The target was a low molecular weight protein arginine phosphatase from Bacillota.

Target sequence: MKEKEKKKILFVCTGNTCRSIMAQALAQKDLEDFEEETGKDLEFYSAGLAALPGEGASPPARQVLEEEGIKVDHHQARLLTPSLVEEAFLVLTMTLRHKETILALMPQAEHKVFTLKEFLLKEGERGPLNVDDPFGQSVESYREIQEEFKKILPRLIDKIKRKD

Starting minibinder sequence: QEVIEEAIEIIREILEADEDDEEDVEKLVEKILQPANAKEVLRKLLDKLAREFNFKYAQWFMSILENLSSPEQLRSFLKELLKEIKRDRRRQ

Backbone model:
Amino acid sequence: MKEKEKKKILFVCTGNTCRSIMAQALAQKDLEDFEEETGKDLEFYSAGLAALPGEGASPPARQVLEEEGIKVDHHQARLLTPSLVEEAFLVLTMTLRHKETILALMPQAEHKVFTLKEFLLKEGERGPLNVDDPFGQSVESYREIQEEFKKILPRLIDKIKRKD
Amino acid sequence: QEVIEEAIEIIREILEADEDDEEDVEKLVEKILQPANAKEVLRKLLDKLAREFNFKYAQWFMSILENLSSPEQLRSFLKELLKEIKRDRRRQ
Repeated sequence: MKEKEKKKILFVCTGNTCRSIMAQALAQKDLEDFEEETGKDLEFYSAGLAALPGEGASPPARQVLEEEGIKVDHHQARLLTPSLVEEAFLVLTMTLRHKETILALMPQAEHKVFTLKEFLLKEGERGPLNVDDPFGQSVESYREIQEEFKKILPRLIDKIKRKD
Repeated sequence: QEVIEEAIEIIREILEADEDDEEDVEKLVEKILQPANAKEVLRKLLDKLAREFNFKYAQWFMSILENLSSPEQLRSFLKELLKEIKRDRRRQ
């Protein structure tokens, strides 16, 4: 009997109600669009460094995801724990400050913790490292973040597959 | 206060059990969250866990605790803390 070990890809923001759940949902949709079995060994999830456990996705995040046909009504915010970091194959934070906070508390995780944007940079490419916090802003700010995710997240699955 | 000593004793019982005992976890949650100063009780508990149980991730949970305020947040925090303590103990 052959058992596949799932690679857990963990997205991290502060509250797990906006950026990280949006990234998780869009990456999961991208994964479902792959025709091959390679995606069956990946699992996307998310957590927040100061999450209110059980809180749903924020209304603007839910709205922009629903515009893409993605429902996250069942989402419950999850607190980031050392076990989640240890179990993850890859930890992708929305900001550099998130990354630095995790590594200050778990320096041994340095090999698997990156900001999302730095992880997806091509060799020699430069760019912003942060996904800005849309909290308290309009739905348009959330839509801009979603459009950015739609552009960069397809690279994530390809990059993970190539490292295999 | 006596609440901290009772909490530690319940944690010892939870850690000695081979399986999760949901009633013992619920007893602990009730003890810690009933006082009006639940966050201060949790701070002292974390300090004691670091010193007496050699809990590796006490600073992680201390950092998270400072951003929590609602009873729901503190309840979920405590449940996650207990899971991490059990995991940490099995490594020792």

All structures and binding effects described here were predicted by a model, so experiments might give different results.

Round 1 tested E84W in helix 5 of the binder. The original glutamate lay against target T81, P82 and S83, forming hydrogen bonds with T81 and S83, including the S83 backbone. The modelled interface deteriorated sharply, and the starting design was kept. The variant could not be placed reliably on the target, so its contacts were unknown. A bulky indole probably could not stand in for a carboxylate that accepted hydrogen bonds from hydroxyl and backbone groups.

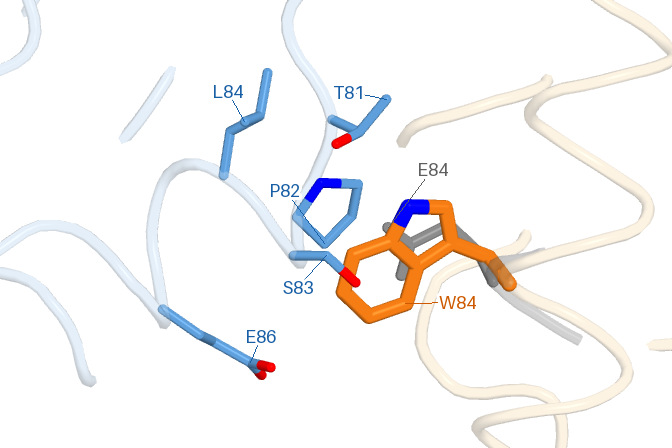
E84W laid onto the earlier design's pose near target T81, P82 and S83, with the old side chain in gray, the new one in orange and target residues in blue. Throughout, dashed lines are the polar contacts of just the one model drawn; a bond that most other predictions lack is treated as absent in the text.

In round 2, the swap was L68F, at a binder loop position where leucine only grazed target A51. Predicted binding was stronger, making this the best design so far. F68 rested against target L52 and L79, which suggested that the larger ring reached a hydrophobic patch that leucine had left uncovered.

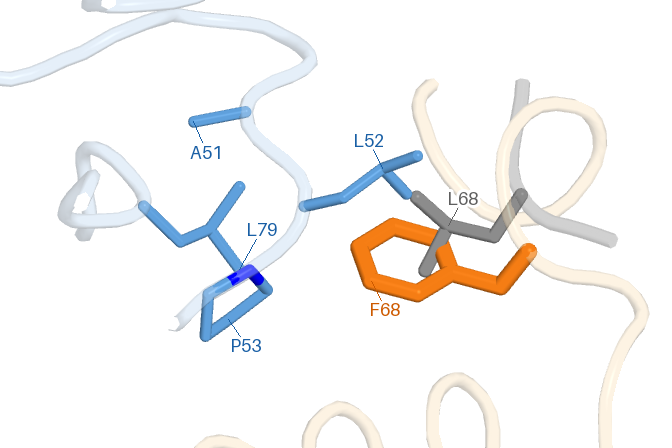
L68F with target A51, L52, P53 and L79.

Round 3 introduced E84R into the L68F design, replacing the glutamate that hydrogen-bonded to target T81 and S83. The result was a large predicted loss, and the swap was dropped. No dependable binding geometry emerged. Arginine is polar, but it is longer, oppositely charged and a hydrogen-bond donor, so it was probably a poor substitute for an acceptor.

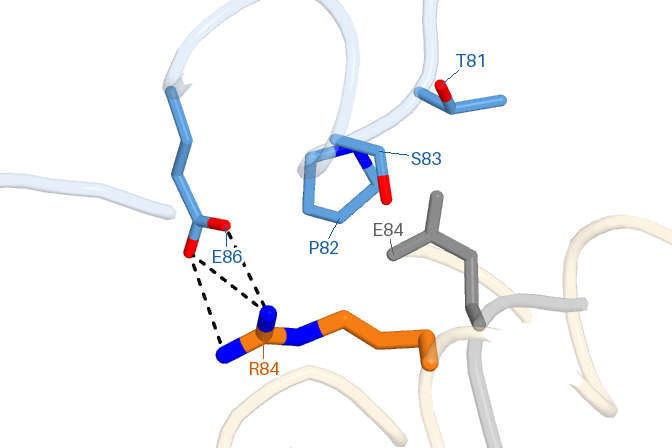
E84R with target T81, P82, S83 and E86.

Round 4 combined E80M and E84F in helix 5. Binder E80 had touched target L79, while E84 had engaged the target stretch from T81 to S83. Together, the swaps were expected to reduce affinity greatly, and neither was kept. The binder's placement was again uncertain. Removing the E84 hydrogen bonds may have been enough to cause the loss, but the effect of E80M could not be separated out.

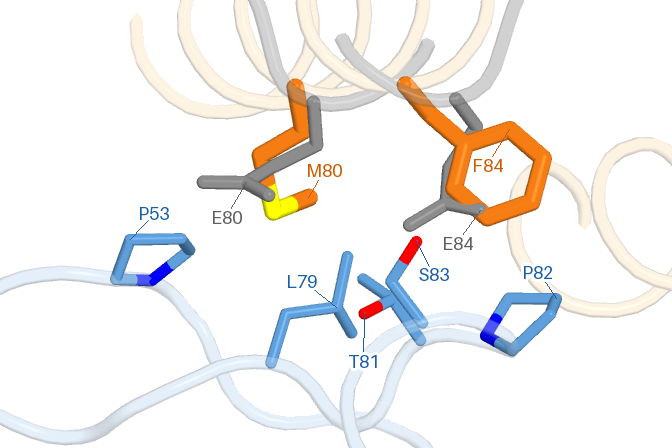
E80M and E84F laid onto the earlier design's pose, with target P53, L79, T81, P82 and S83.

Round 5 tried E84T, putting a small polar residue in place of the glutamate beside target T81, P82 and S83. Predicted binding was much weaker than for the best design so far, so E84 stayed. The model gave no trustworthy arrangement from which to read contacts. Aromatic, basic and small polar replacements had all fared alike, suggesting that the site depended on glutamate's reach, its carboxylate or both.

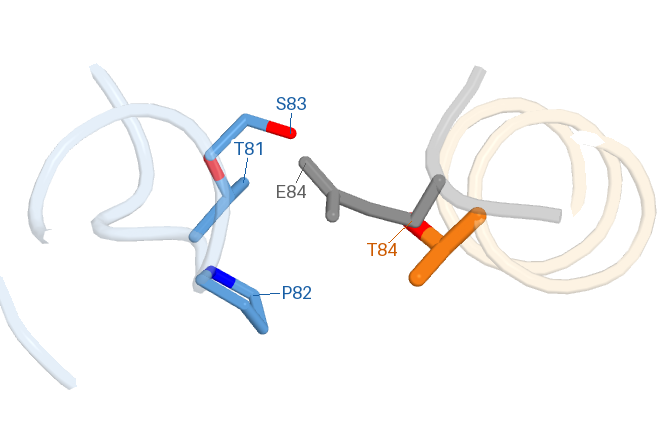
E84T with target T81, P82 and S83.

Round 6 moved to helix 4 with W60F. The tryptophan had hydrogen-bonded to the backbone of target L80 and nestled among L80, T81, P82, L105 and M106. A large predicted loss followed, and W60 was retained. F60 preserved most of the packing, and binder F61 picked up contact with target P82, but the hydrogen bond and the M106 contact disappeared. Phenylalanine lacks both the NH and the breadth of an indole, and either could have mattered.

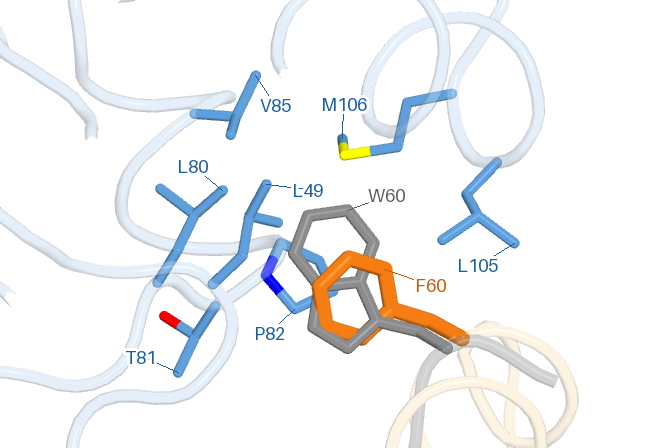
W60F with target residues including L80, T81, P82, L105 and M106.

In round 7, N67Q lengthened a helix 4 side chain that leaned on target A50. Predicted binding was essentially unchanged, and the swap was not carried forward. Q67 touched the same alanine, so the extra methylene apparently reached nothing useful.

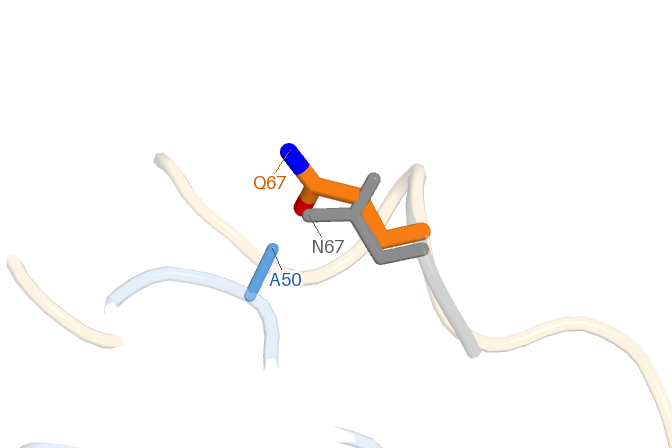
N67Q beside target A50.

Round 8 reversed a charge in helix 5 with R91D, where arginine had formed a salt bridge with target E86. There was no clear predicted gain or loss, and R91 stayed. D91 placed its negative charge near that of E86, which would normally be unfavorable. The contacts did not explain this tolerance, although salt bridges exposed to water often contribute little.

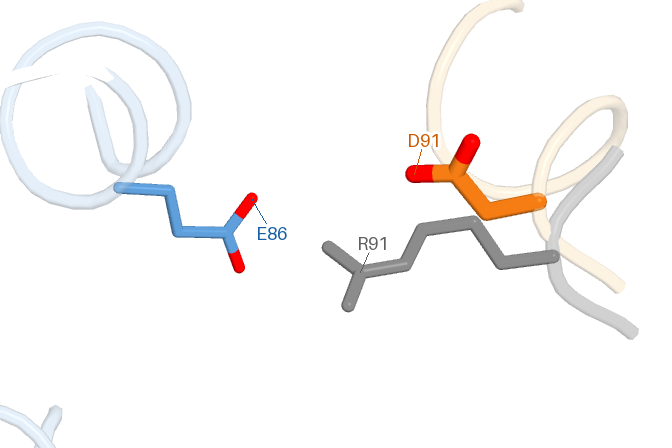
R91D beside target E86.

Round 9 tested R87S, also in helix 5. In the best design so far, this arginine touched target S83 and hydrogen-bonded to it. The modelled interface held steady, and the swap was set aside. The new serine still hydrogen-bonded to target S83, suggesting that the packing of the long arginine side chain had added little.

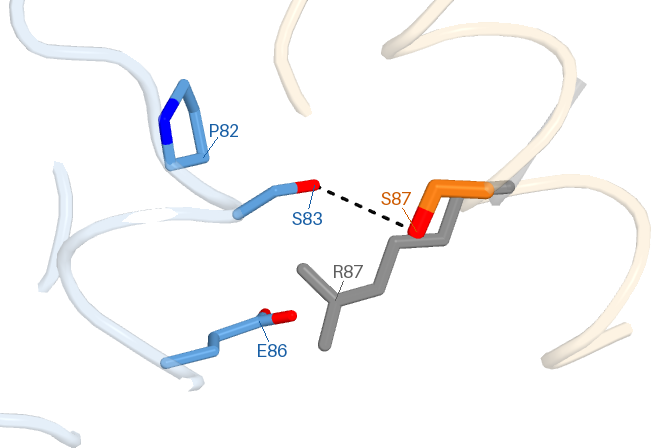
R87S with target P82, S83 and E86.

In round 10, R91I replaced the binder's salt-bridge partner for target E86 with a branched hydrocarbon. This swap was expected to reduce affinity and was discarded. I91 made no lasting contact with the target. Because aspartate had been tolerated here, the missing salt bridge was an incomplete explanation, and the position more plausibly favored a charged or polar side chain over a hydrophobic one.

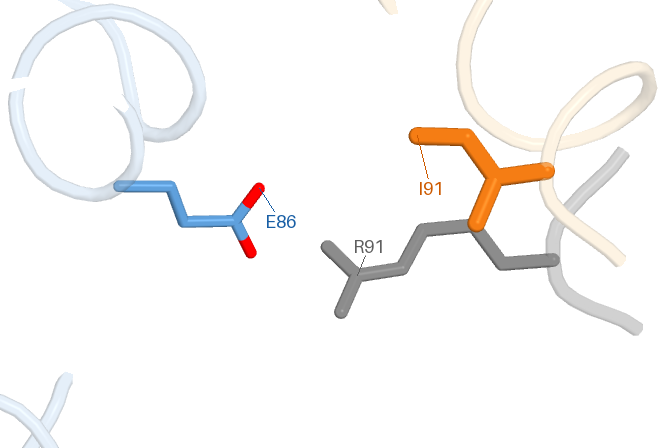
R91I beside target E86.

Round 11 tried R87K, keeping the positive charge where arginine had packed against and hydrogen-bonded to target S83. Predicted binding stayed about level, so R87 remained. K87 touched S83 without the hydrogen bond. Taken with R87S, this implied that neither kind of contact was individually essential.

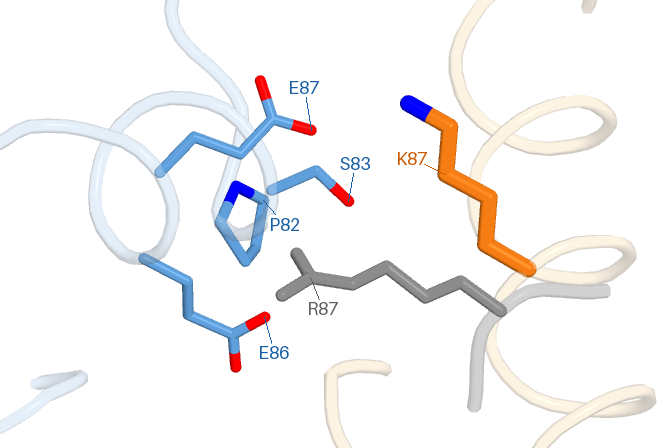
R87K with target P82, S83, E86 and E87.

Round 12 made the swap Q59V in helix 4, where glutamine only brushed target L105. The modelled interface deteriorated severely, and the swap was rejected. V59 was just as marginal a contact for L105, but other parts of the interface shifted. Binder S63 came against L105, F68 lost target L52, and E84 lost its hydrogen bond to the target S83 backbone. Beta-branched valine is less suited to helices and may have disturbed how helix 4 sat, though its own contacts did not account for the size of the loss.

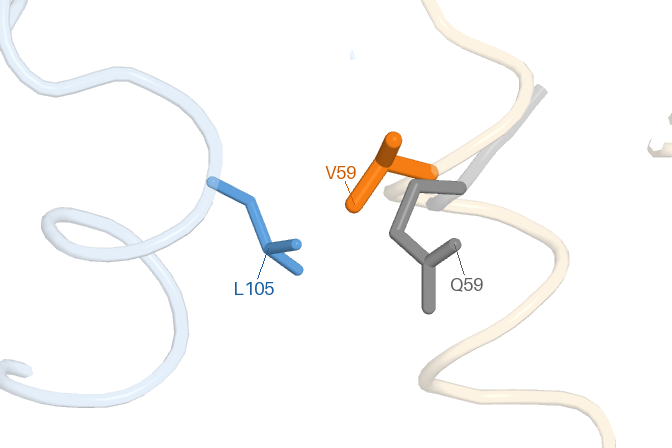
Q59V beside target L105.

In round 13, I64Q put an amide at a helix 4 position where isoleucine had rested on target L79. The modelled interface improved, and the variant carrying L68F and I64Q became the best design so far. Q64 kept the L79 contact and added hydrogen bonds to the backbones of target L49 and L80. Binder W60 also gained contact with target I102, and F61 with T81 and P82, while E84 lost its packing against P82. Glutamine probably suited the site because its methylenes could cover the leucine while its amide satisfied nearby backbone groups.

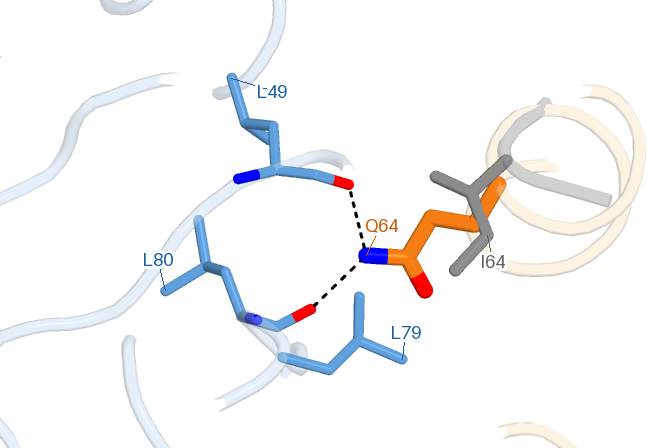
I64Q with target L49, L79 and L80.

Round 14 paired D20L with Q73E. Binder D20 sat in a loop with no persistent target contact, and Q73, in helix 5, touched target L52. The pair produced a predicted gain, and both swaps were carried forward. L20 likewise made no stable contact, and E73 still lay against L52. Elsewhere, binder E80 reached target P53 and E84 regained P82, but E84 lost its hydrogen bond and packing with T81, and binder Y57 lost a hydrogen bond to target Q108. These mixed changes offered no clear explanation, and neither swap could be credited alone.

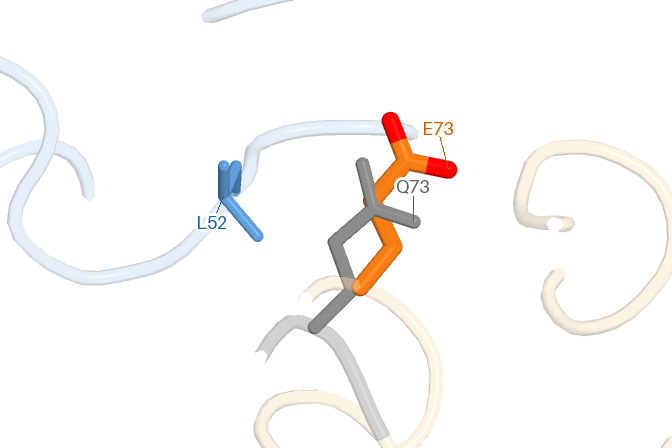
Q73E beside target L52.

Round 15 tested I10L in helix 1, at a position that had no regular contact with the target. Expected affinity hardly moved, and I10 was kept. L10 did not engage the target either, and exchanging similar hydrophobic residues probably left the binder's fold much as it was.

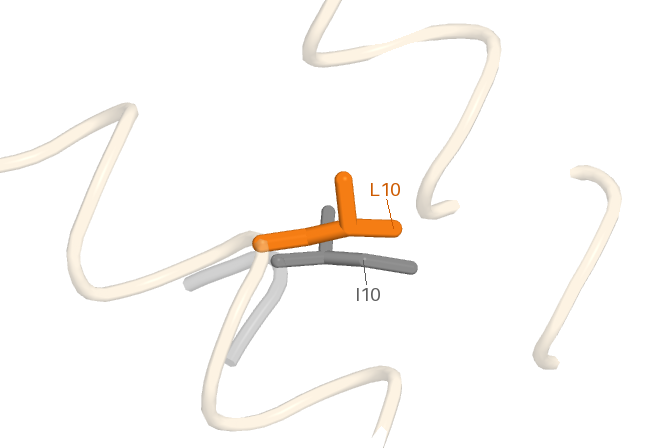
I10L, with no target residue near enough to be drawn.

The best design overall came from round 14 and carried D20L, I64Q, L68F and Q73E. Its predicted binding was far stronger than that of the starting design, and its interface was modelled with confidence.

Final sequence: QEVIEEAIEIIREILEADELDEEDVEKLVEKILQPANAKEVLRKLLDKLAREFNFKYAQWFMSQLENFSSPEELRSFLKELLKEIKRDRRRQ

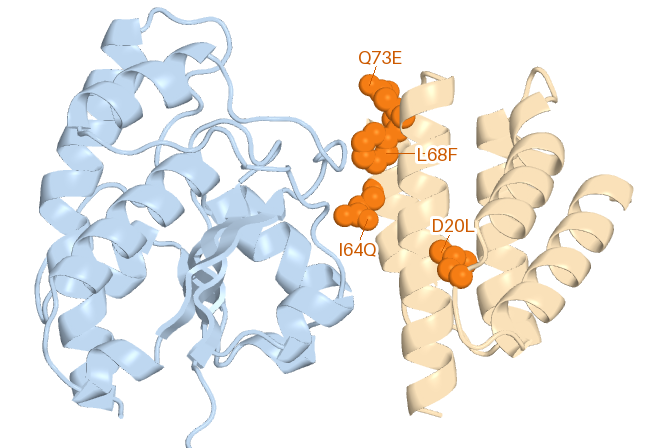
The whole final complex, with the target in pale blue, the binder in pale orange and the side chains changed by D20L, I64Q, L68F and Q73E as orange spheres.

For this target, the predictions favored a binder that combined hydrophobic packing with hydrogen bonds to the target backbone. At binder position 60, they favored tryptophan, which bonded to target L80 and packed against residues including P82, I102, L105 and M106. At 84, they favored glutamate, which engaged the side chain and backbone of target S83. Position 64 benefited from a glutamine reaching the backbones of target L49 and L80, and position 68 from an aromatic ring, which ended up against target A50, A51 and L79. Binder Y57 and F61 also touched target P82, but were never varied. L20 and E73 were supported only as a pair.

The predictions argued against replacing binder E84, shrinking W60 to phenylalanine, or placing valine at 59 or isoleucine at 91. They were largely indifferent to the swaps tried at binder positions 10, 67 and 87, and to charge reversal at 91. Visible contacts were therefore an incomplete guide, since the model tolerated the loss of a salt bridge yet heavily penalized a change to a residue that scarcely met the target.